The target is the bacterial flavin prenyltransferase UbiX: MNRTDKKPRLIVGISGASGVAYGVRALEILNSLGVETHLVITRAAEMTLGYETGLKVKDVETLAHTRYRIEDIGAAIASGSFRTLGMIVAPCSIRTMSEIATGVTSSLLTRAADVVLKERRRLVLMVRETPLHTGHLRTMTQLSEMGAIIAPPVPGLYAKPASIDELVTQTAARALDLFGLEADGTKRWGEDLKDGRRSPVAQKTRRPKK

The starting design is a 69-residue minibinder: QSSSDDDKIEEDYEVLDAIHAYFRRKRRQIRRDYLSGKLSASETDRAYRAADKEYAKQAAAVIKEMLAR

Folding the sequences together gives this model.
């Protein structure tokens, strides 16, 4: 294990739903907070990443301390002995939440979530689906009973975001605050970005798609 | 001395585990109170939000210490 023992760790899952920018922004925020990020991304999310942002998986990998292959069931995050703050899935697809709710660990992402639940660590699911039918709502209820927090990426317009980029930041930060990371208050978390670098998410997500 | 640092980080995670366990029990009690009729739906929603906020507050104190190391 060649990680810094002093840094708190968080697992970041990105699954195949609209809003992969929430997962990318979560990585950026976590890095600025000094949290060691452990990334797993589904094949479906890799496609959505290209369509929605123009980013390549390589671009997202550079934001993570460690990126795991989705099929690597022997990864550190598949073991309860690997201590973490828990896991955020941003965004969380209907398929992903259904597998977690039923204990189907078909990939490293759902296995990591299952480990987080059995180890009594915090699991935050940014479920992105609209509209919802009764089956979706029952699944969310079951997950809440299992200890997961269902945190759909619903923007808080009362904060009057001036741009889509601010809205994404606010939404991701609020989900991260469920872990006690005090990420909300974006005016201060961006200190590392003041050196002239622009967030690759904000740049790519605003480009017109052909 | 480095052994002392490793013990401290393990203690940090143990404290976080204890905080999580406490609030998981609290959330289960809130659900039981809703199902028994002691809480309305709106009272239940407020209780869940308060519990999650309190969890985050207590966890933040531990995380600040972890990040300062």
């Amino acid at each position: 294990m060649n990680r810094t023992d002093k840094k708190p760790r968080l697992i970041v899952g990105i699954s195949g739903a609209s809003g992969v920018a929430y997962g990318v922004r979560a990585l950026e925020i976590l890095n600025s907070l000094g949290v060691e990020t452990h990334l797993v991304i589904t094949r479906a999310a890799e496609m959505t990443l290209g369509y929605e942002t123009g980013l390549k998986v390589k671009d997202v990998e550079t934001l993570a301390h460690t990126r795991y292959r989705i099929e690597d069931i022997g990864a550190a995050i598949a073991s309860g002995s690997f201590r973490t703050l828990g896991m955020i899935v941003a965004p969380c697809s209907i398929r992903t939440m259904s597998e977690i709710a039923t204990g189907v660990t078909s990939s490293l992402l759902t296995r990591a979530a299952d480990v987080v639940l059995k180890e009594r660590r915090r699991l935050v699911l940014m479920v992105r689906e609209t509209p919802l039918h009764t089956g979706h709502l029952r699944t969310m209820t079951q997950l809440s009973e299992m200890g997961a927090i269902i945190a759909p990426p619903v923007p808080g317009l009362y904060a009057k975001p001036a741009s889509i980029d601010e809205l994404v930041t606010q939404t991701a930060a609020r989900a991260l605050d469920l872990f006690g990371l005090e990420a909300d208050g974006t005016k201060r978390w961006g200190e590392d970005l003041k050196d002239g670098r622009r967030s690759p998410v904000a740049q790519k997500t605003r480009r017109p798609k052909k | 001395q480095s052994s002392s640092d490793d013990d401290k980080i393990e203690e940090d995670y143990e404290v976080l585990d204890a905080i999580h366990a406490y609030f998981r029990r609290k959330r289960r009690q809130i659900r039981r109170d809703y199902l028994s009729g002691k809480l309305s739906a709106s009272e239940t929603d407020r209780a869940y939000r308060a519990a999650d906020k309190e969890y985050a507050k207590q966890a933040a104190a531990v995380i600040k210490e972890m990040l300062a190391r």

The site lies mostly on target loops. It includes an arginine-rich stretch (R83, R120, R121, R122), nonpolar residues such as P8, L85, F179 and L181, and the acidic E145 and E182. The binder meets it with two helices. Every structure and outcome here is a computed prediction, and none comes from an experiment.

Problem: With E to L at position 14 and D to I at position 52, is the binder predicted to outperform the starting design, our first incumbent?

Solution: No, it underperforms badly. E14 on the first helix only grazes target R83, and D52 on the second grazes target R122 and I149. The variant cannot be placed reliably, so blaming the loss of acids near arginines is only an inference.

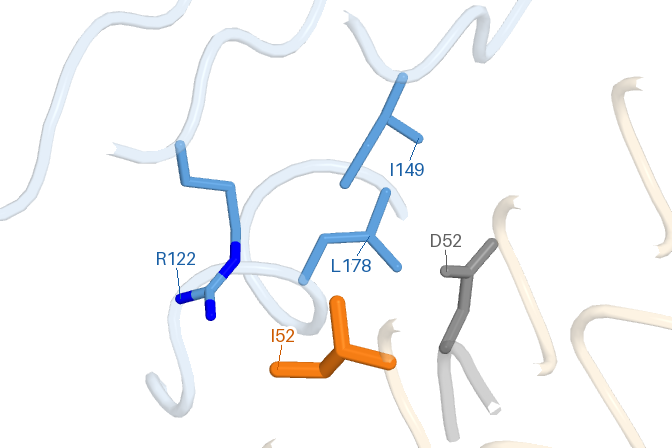
D to I at position 52 near target R122, I149 and L178, with the old side chain gray, the new one orange and target residues blue. Each close-up shows one of several predicted models, with close polar atoms joined by dashes; the text counts only contacts that most of the models share.

Problem: Do E to Q at position 10, H to L at 20, R to N at 24 and I to T at 63 tighten predicted binding?

Solution: No, it is essentially unchanged, and the incumbent stays. Q10 loses the salt bridge to target R83, while L20 and N24 let go of target R120. T63 trades packing against target L85 for a hydrogen bond to the G180 backbone. Gains and losses may cancel.

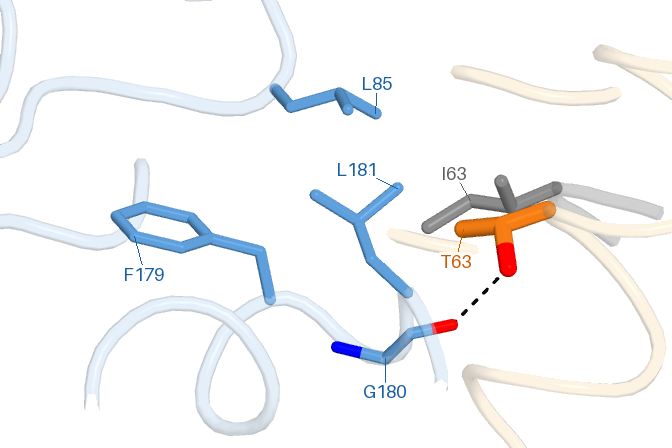
I to T at position 63, with target L85, G180 and L181.

Problem: What is the predicted effect of I to M at position 9 with R to Q at position 24?

Solution: Positive, and both are kept. M9 rests against target K6, as I9 does. Q24 lies against target G147, replacing an arginine that crowds the likewise positive target R120. Relief of that repulsion is a plausible cause, though neither substitution is tested alone.

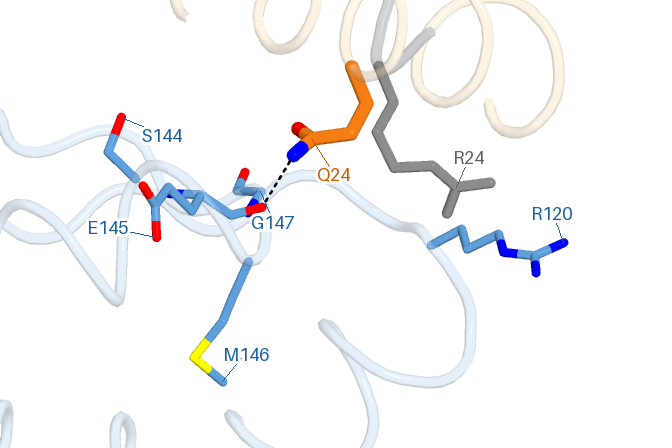
R to Q at position 24, with target R120, E145 and G147.

Problem: How is modelled binding affected by E to Q at position 10, Y to K at 55, K to N at 64 and R to W at 69?

Solution: Very negatively, and no dependable complex emerges. In the incumbent, Y55 leans on target R122 and F179, while E10 and K64 pair with target R83 and E182. A lysine beside target R122 could be repelled, but this round cannot separate the causes.

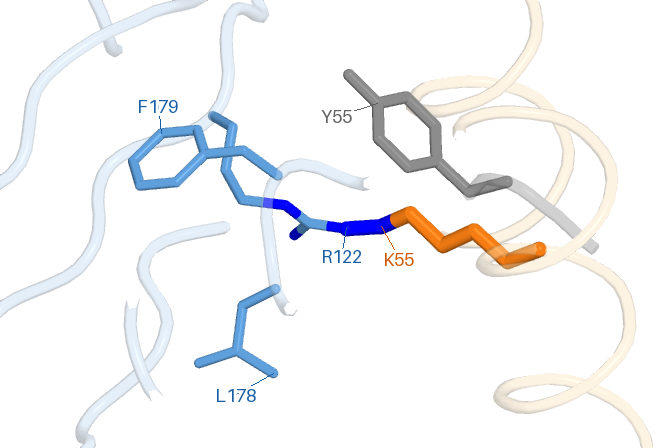
Y to K at position 55, with target R122, L178 and F179.

Problem: Is a variant with R to D at position 31 expected to outperform the incumbent?

Solution: Yes, and it takes over. R31 forms a salt bridge with target E145, whereas D31 has no lasting contact. The bridge from binder K64 to target E182 also disappears. These contacts do not explain the gain.

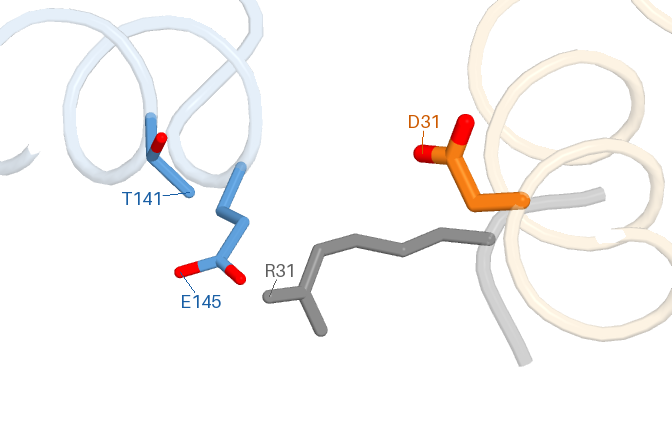
R to D at position 31, with target T141 and E145.

Problem: Does Y to E at position 13 make computed binding tighter?

Solution: No, much weaker. Y13 lies against target R83 and T84 and hydrogen-bonds to the backbone of target R9. E13 keeps only R83, forming a salt bridge while binder E10 loses its own. Charge apparently cannot replace the ring's reach and packing.

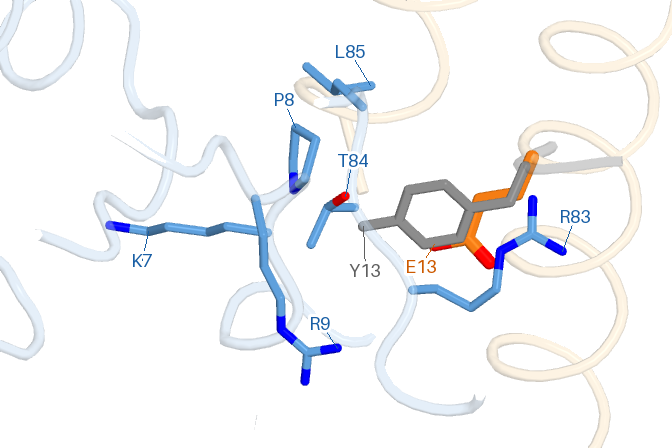
Y to E at position 13, with target R9, R83 and T84.

Problem: What is the predicted effect of E to R at position 10?

Solution: Neutral, so E10 stays. R10 still touches target R83 but cannot form a salt bridge with it. Binder E14 takes over from D17 in pairing with that arginine, which suggests that nearby acids can compensate.

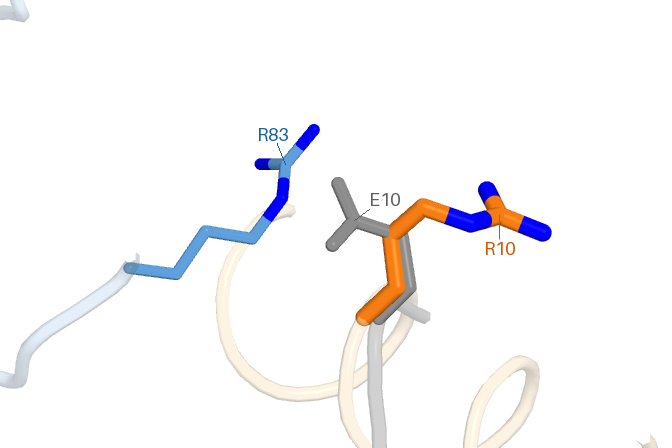
E to R at position 10, with target R83.

Problem: How does modelled binding respond to E to W at position 10, H to Y at 20, Y to W at 55 and I to Q at 63?

Solution: Very negatively, leaving no trustworthy geometry to inspect. Larger rings may fit poorly against target R83 and R120 to R122, and polar glutamine may not suit the place I63 fills against target L85 and L181.

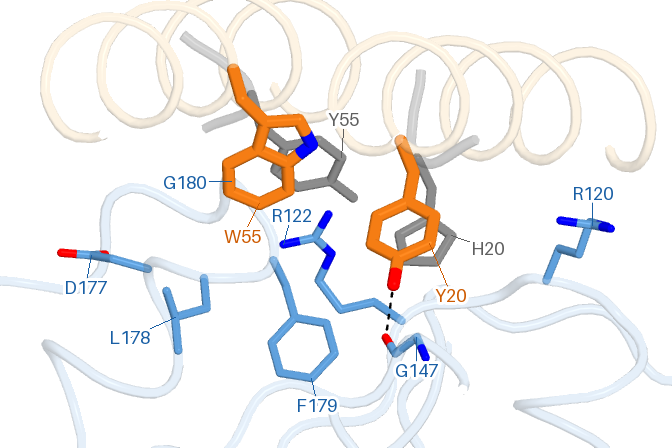
H to Y at position 20 and Y to W at position 55, with target R120, R122 and F179.

Problem: Is the binder with H to N at position 20 predicted to beat the incumbent?

Solution: Yes, and N20 is carried forward. H20 presses on target R120, R121 and R122 and hydrogen-bonds to R122, while the smaller asparagine only brushes them. Binder A60 and K64 regain contact with target E182, so less bulk here may let the second helix settle.

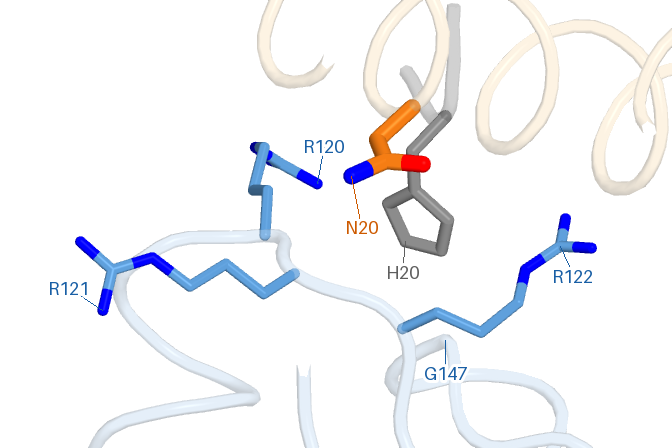
H to N at position 20, with target R120, R121 and R122.

Problem: Do M to I at position 9, D to E at 17, R to K at 28 and A to M at 60 strengthen predicted binding?

Solution: No, it is weaker. E17 adds a salt bridge to target R121, but K28 nearly leaves target E145 and M60 loses target G180. Extra polar contacts do not guarantee a gain, and no single substitution can be blamed.

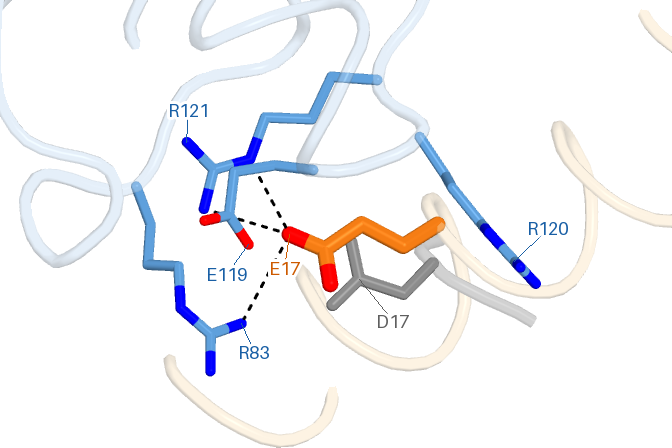
D to E at position 17, with target R83 and R121.

Problem: What is the computed effect of D to Y at position 17, R to Y at both 27 and 28, and A to T at 56?

Solution: Neutral, and none is kept. Y17 exchanges the salt bridge to target R83 for packing on R83 and R121, with hydrogen bonds to R121 and the T84 backbone. Binder Y28 loses target E145 and binder Y55 loses target F179, perhaps offsetting this.

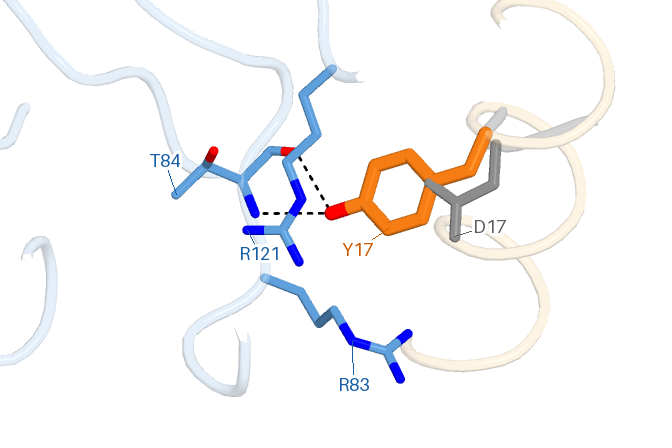
D to Y at position 17, with target R83, T84 and R121.

Problem: With N20 now in place, how is predicted binding affected by Y to E at position 13?

Solution: Very negatively again. E13 loses target R9 and T84, and this time neither it nor binder E10 forms a salt bridge with target R83.

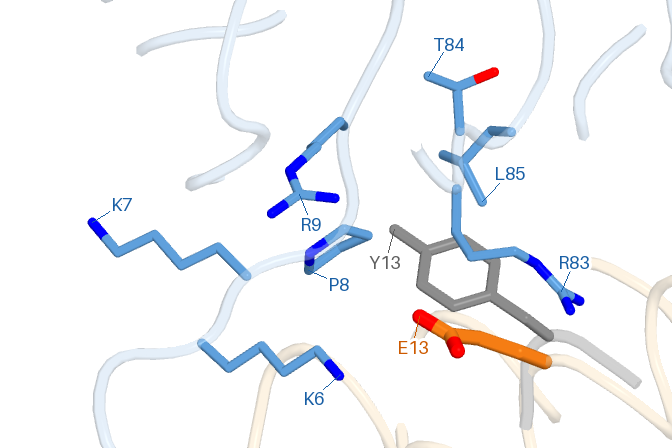
Y to E at position 13, with target P8, R9, R83 and T84.

Problem: Is a variant with E to D at position 14, F to D at 23, D to E at 52 and K to R at 64 expected to outperform the incumbent?

Solution: Yes, and all four are kept. D14 forms a salt bridge with target R83. D23 and E52, at previously unengaged positions, pair with target R122, and E52 also reaches target L178. R64 preserves the bridge to target E182. Matching acids to arginines probably helps, but the credit belongs to the set.

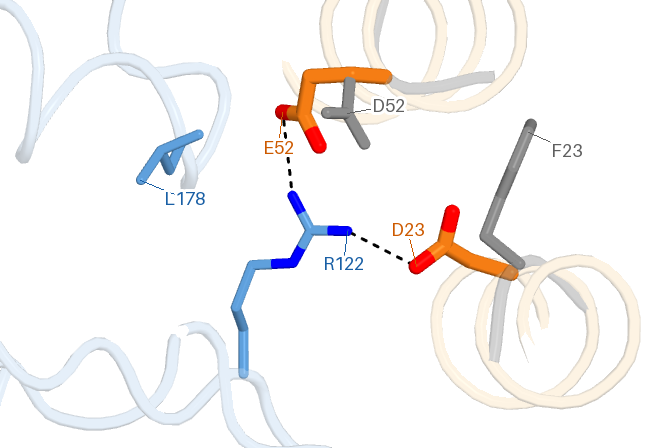
D to E at position 52 and F to D at position 23, with target R122 and L178.

Problem: Does E to Q at position 10, on its own, tighten modelled binding?

Solution: No, it is about the same, and E10 remains. A hydrogen bond replaces the salt bridge to target R83, whose charge may already be well served by binder D14 and D17.

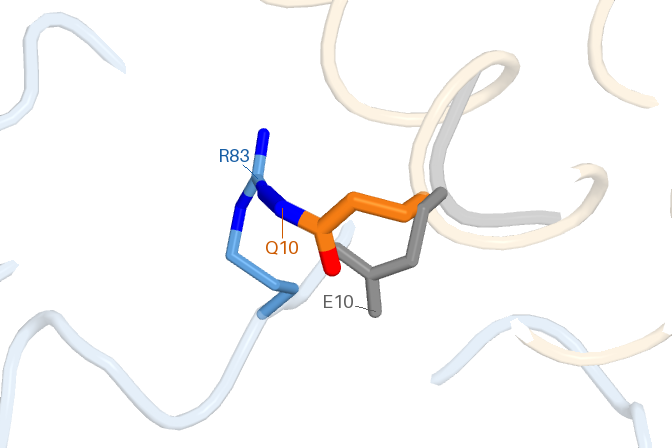
E to Q at position 10, with target R83.

Problem: What does Y to Q at position 13 do to predicted binding?

Solution: Weakens it. Q13 holds on to target R83 but loses target T84 and the R9 backbone. Since a neutral replacement also falls short, the missing tyrosine seems to matter beyond any added charge.

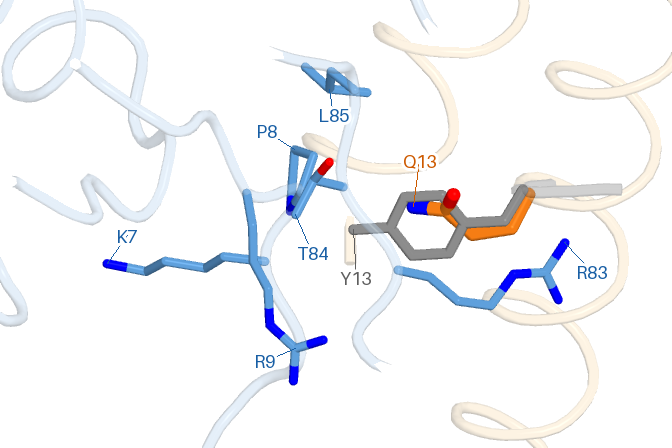
Y to Q at position 13, with target R9, R83 and T84.

Problem: How is computed binding affected by R to N at position 64?

Solution: It isn't, really, so R64 stays. The salt bridge to target E182 becomes a hydrogen bond, which appears to suffice.

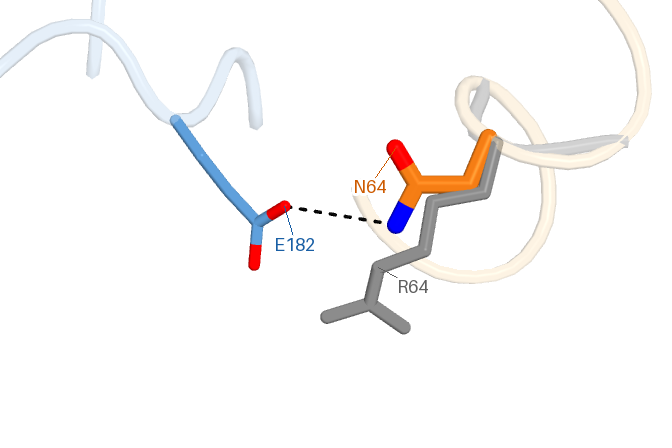
R to N at position 64, with target E182.

The best design carries M9, D14, N20, D23, Q24, D31, E52 and R64, and is predicted to bind far better than the start, in a confidently modelled complex: QSSSDDDKMEEDYDVLDAINAYDQRKRRQIDRDYLSGKLSASETDRAYRAAEKEYAKQAAAVIREMLAR

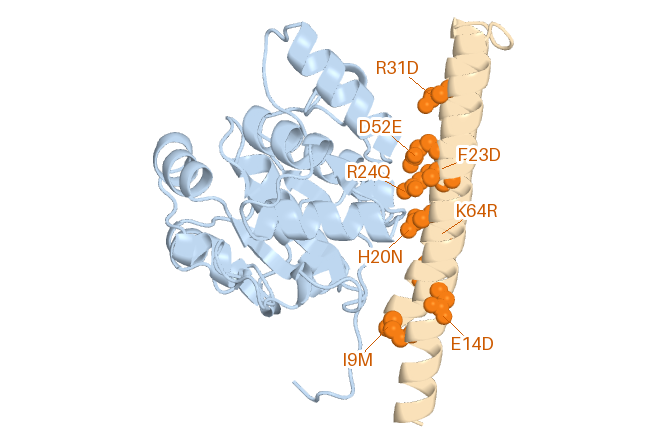
The whole final complex, with the target pale blue, the binder pale orange and side chains that differ from the start as orange spheres.

The predictions favor a binder that keeps tyrosine at position 13, spanning target R9, R83 and T84. They favor acids facing the target's arginines, at 14 and 17 for R83 and at 23 and 52 for R122, though that evidence comes from grouped substitutions. Neutral amides suit 20 and 24 near target R120, and aspartate beats arginine at 31. On the second helix, Y55, I63, M66 and L67 supply nonpolar packing, while 64 accepts a basic or amide side chain. Position 10 is similarly tolerant. The predictions argue most clearly against shorter polar residues at 13, and more tentatively against positive charge at 24 or 55, larger rings at 20 and 55, and nonpolar replacements for the acids at 14 and 52.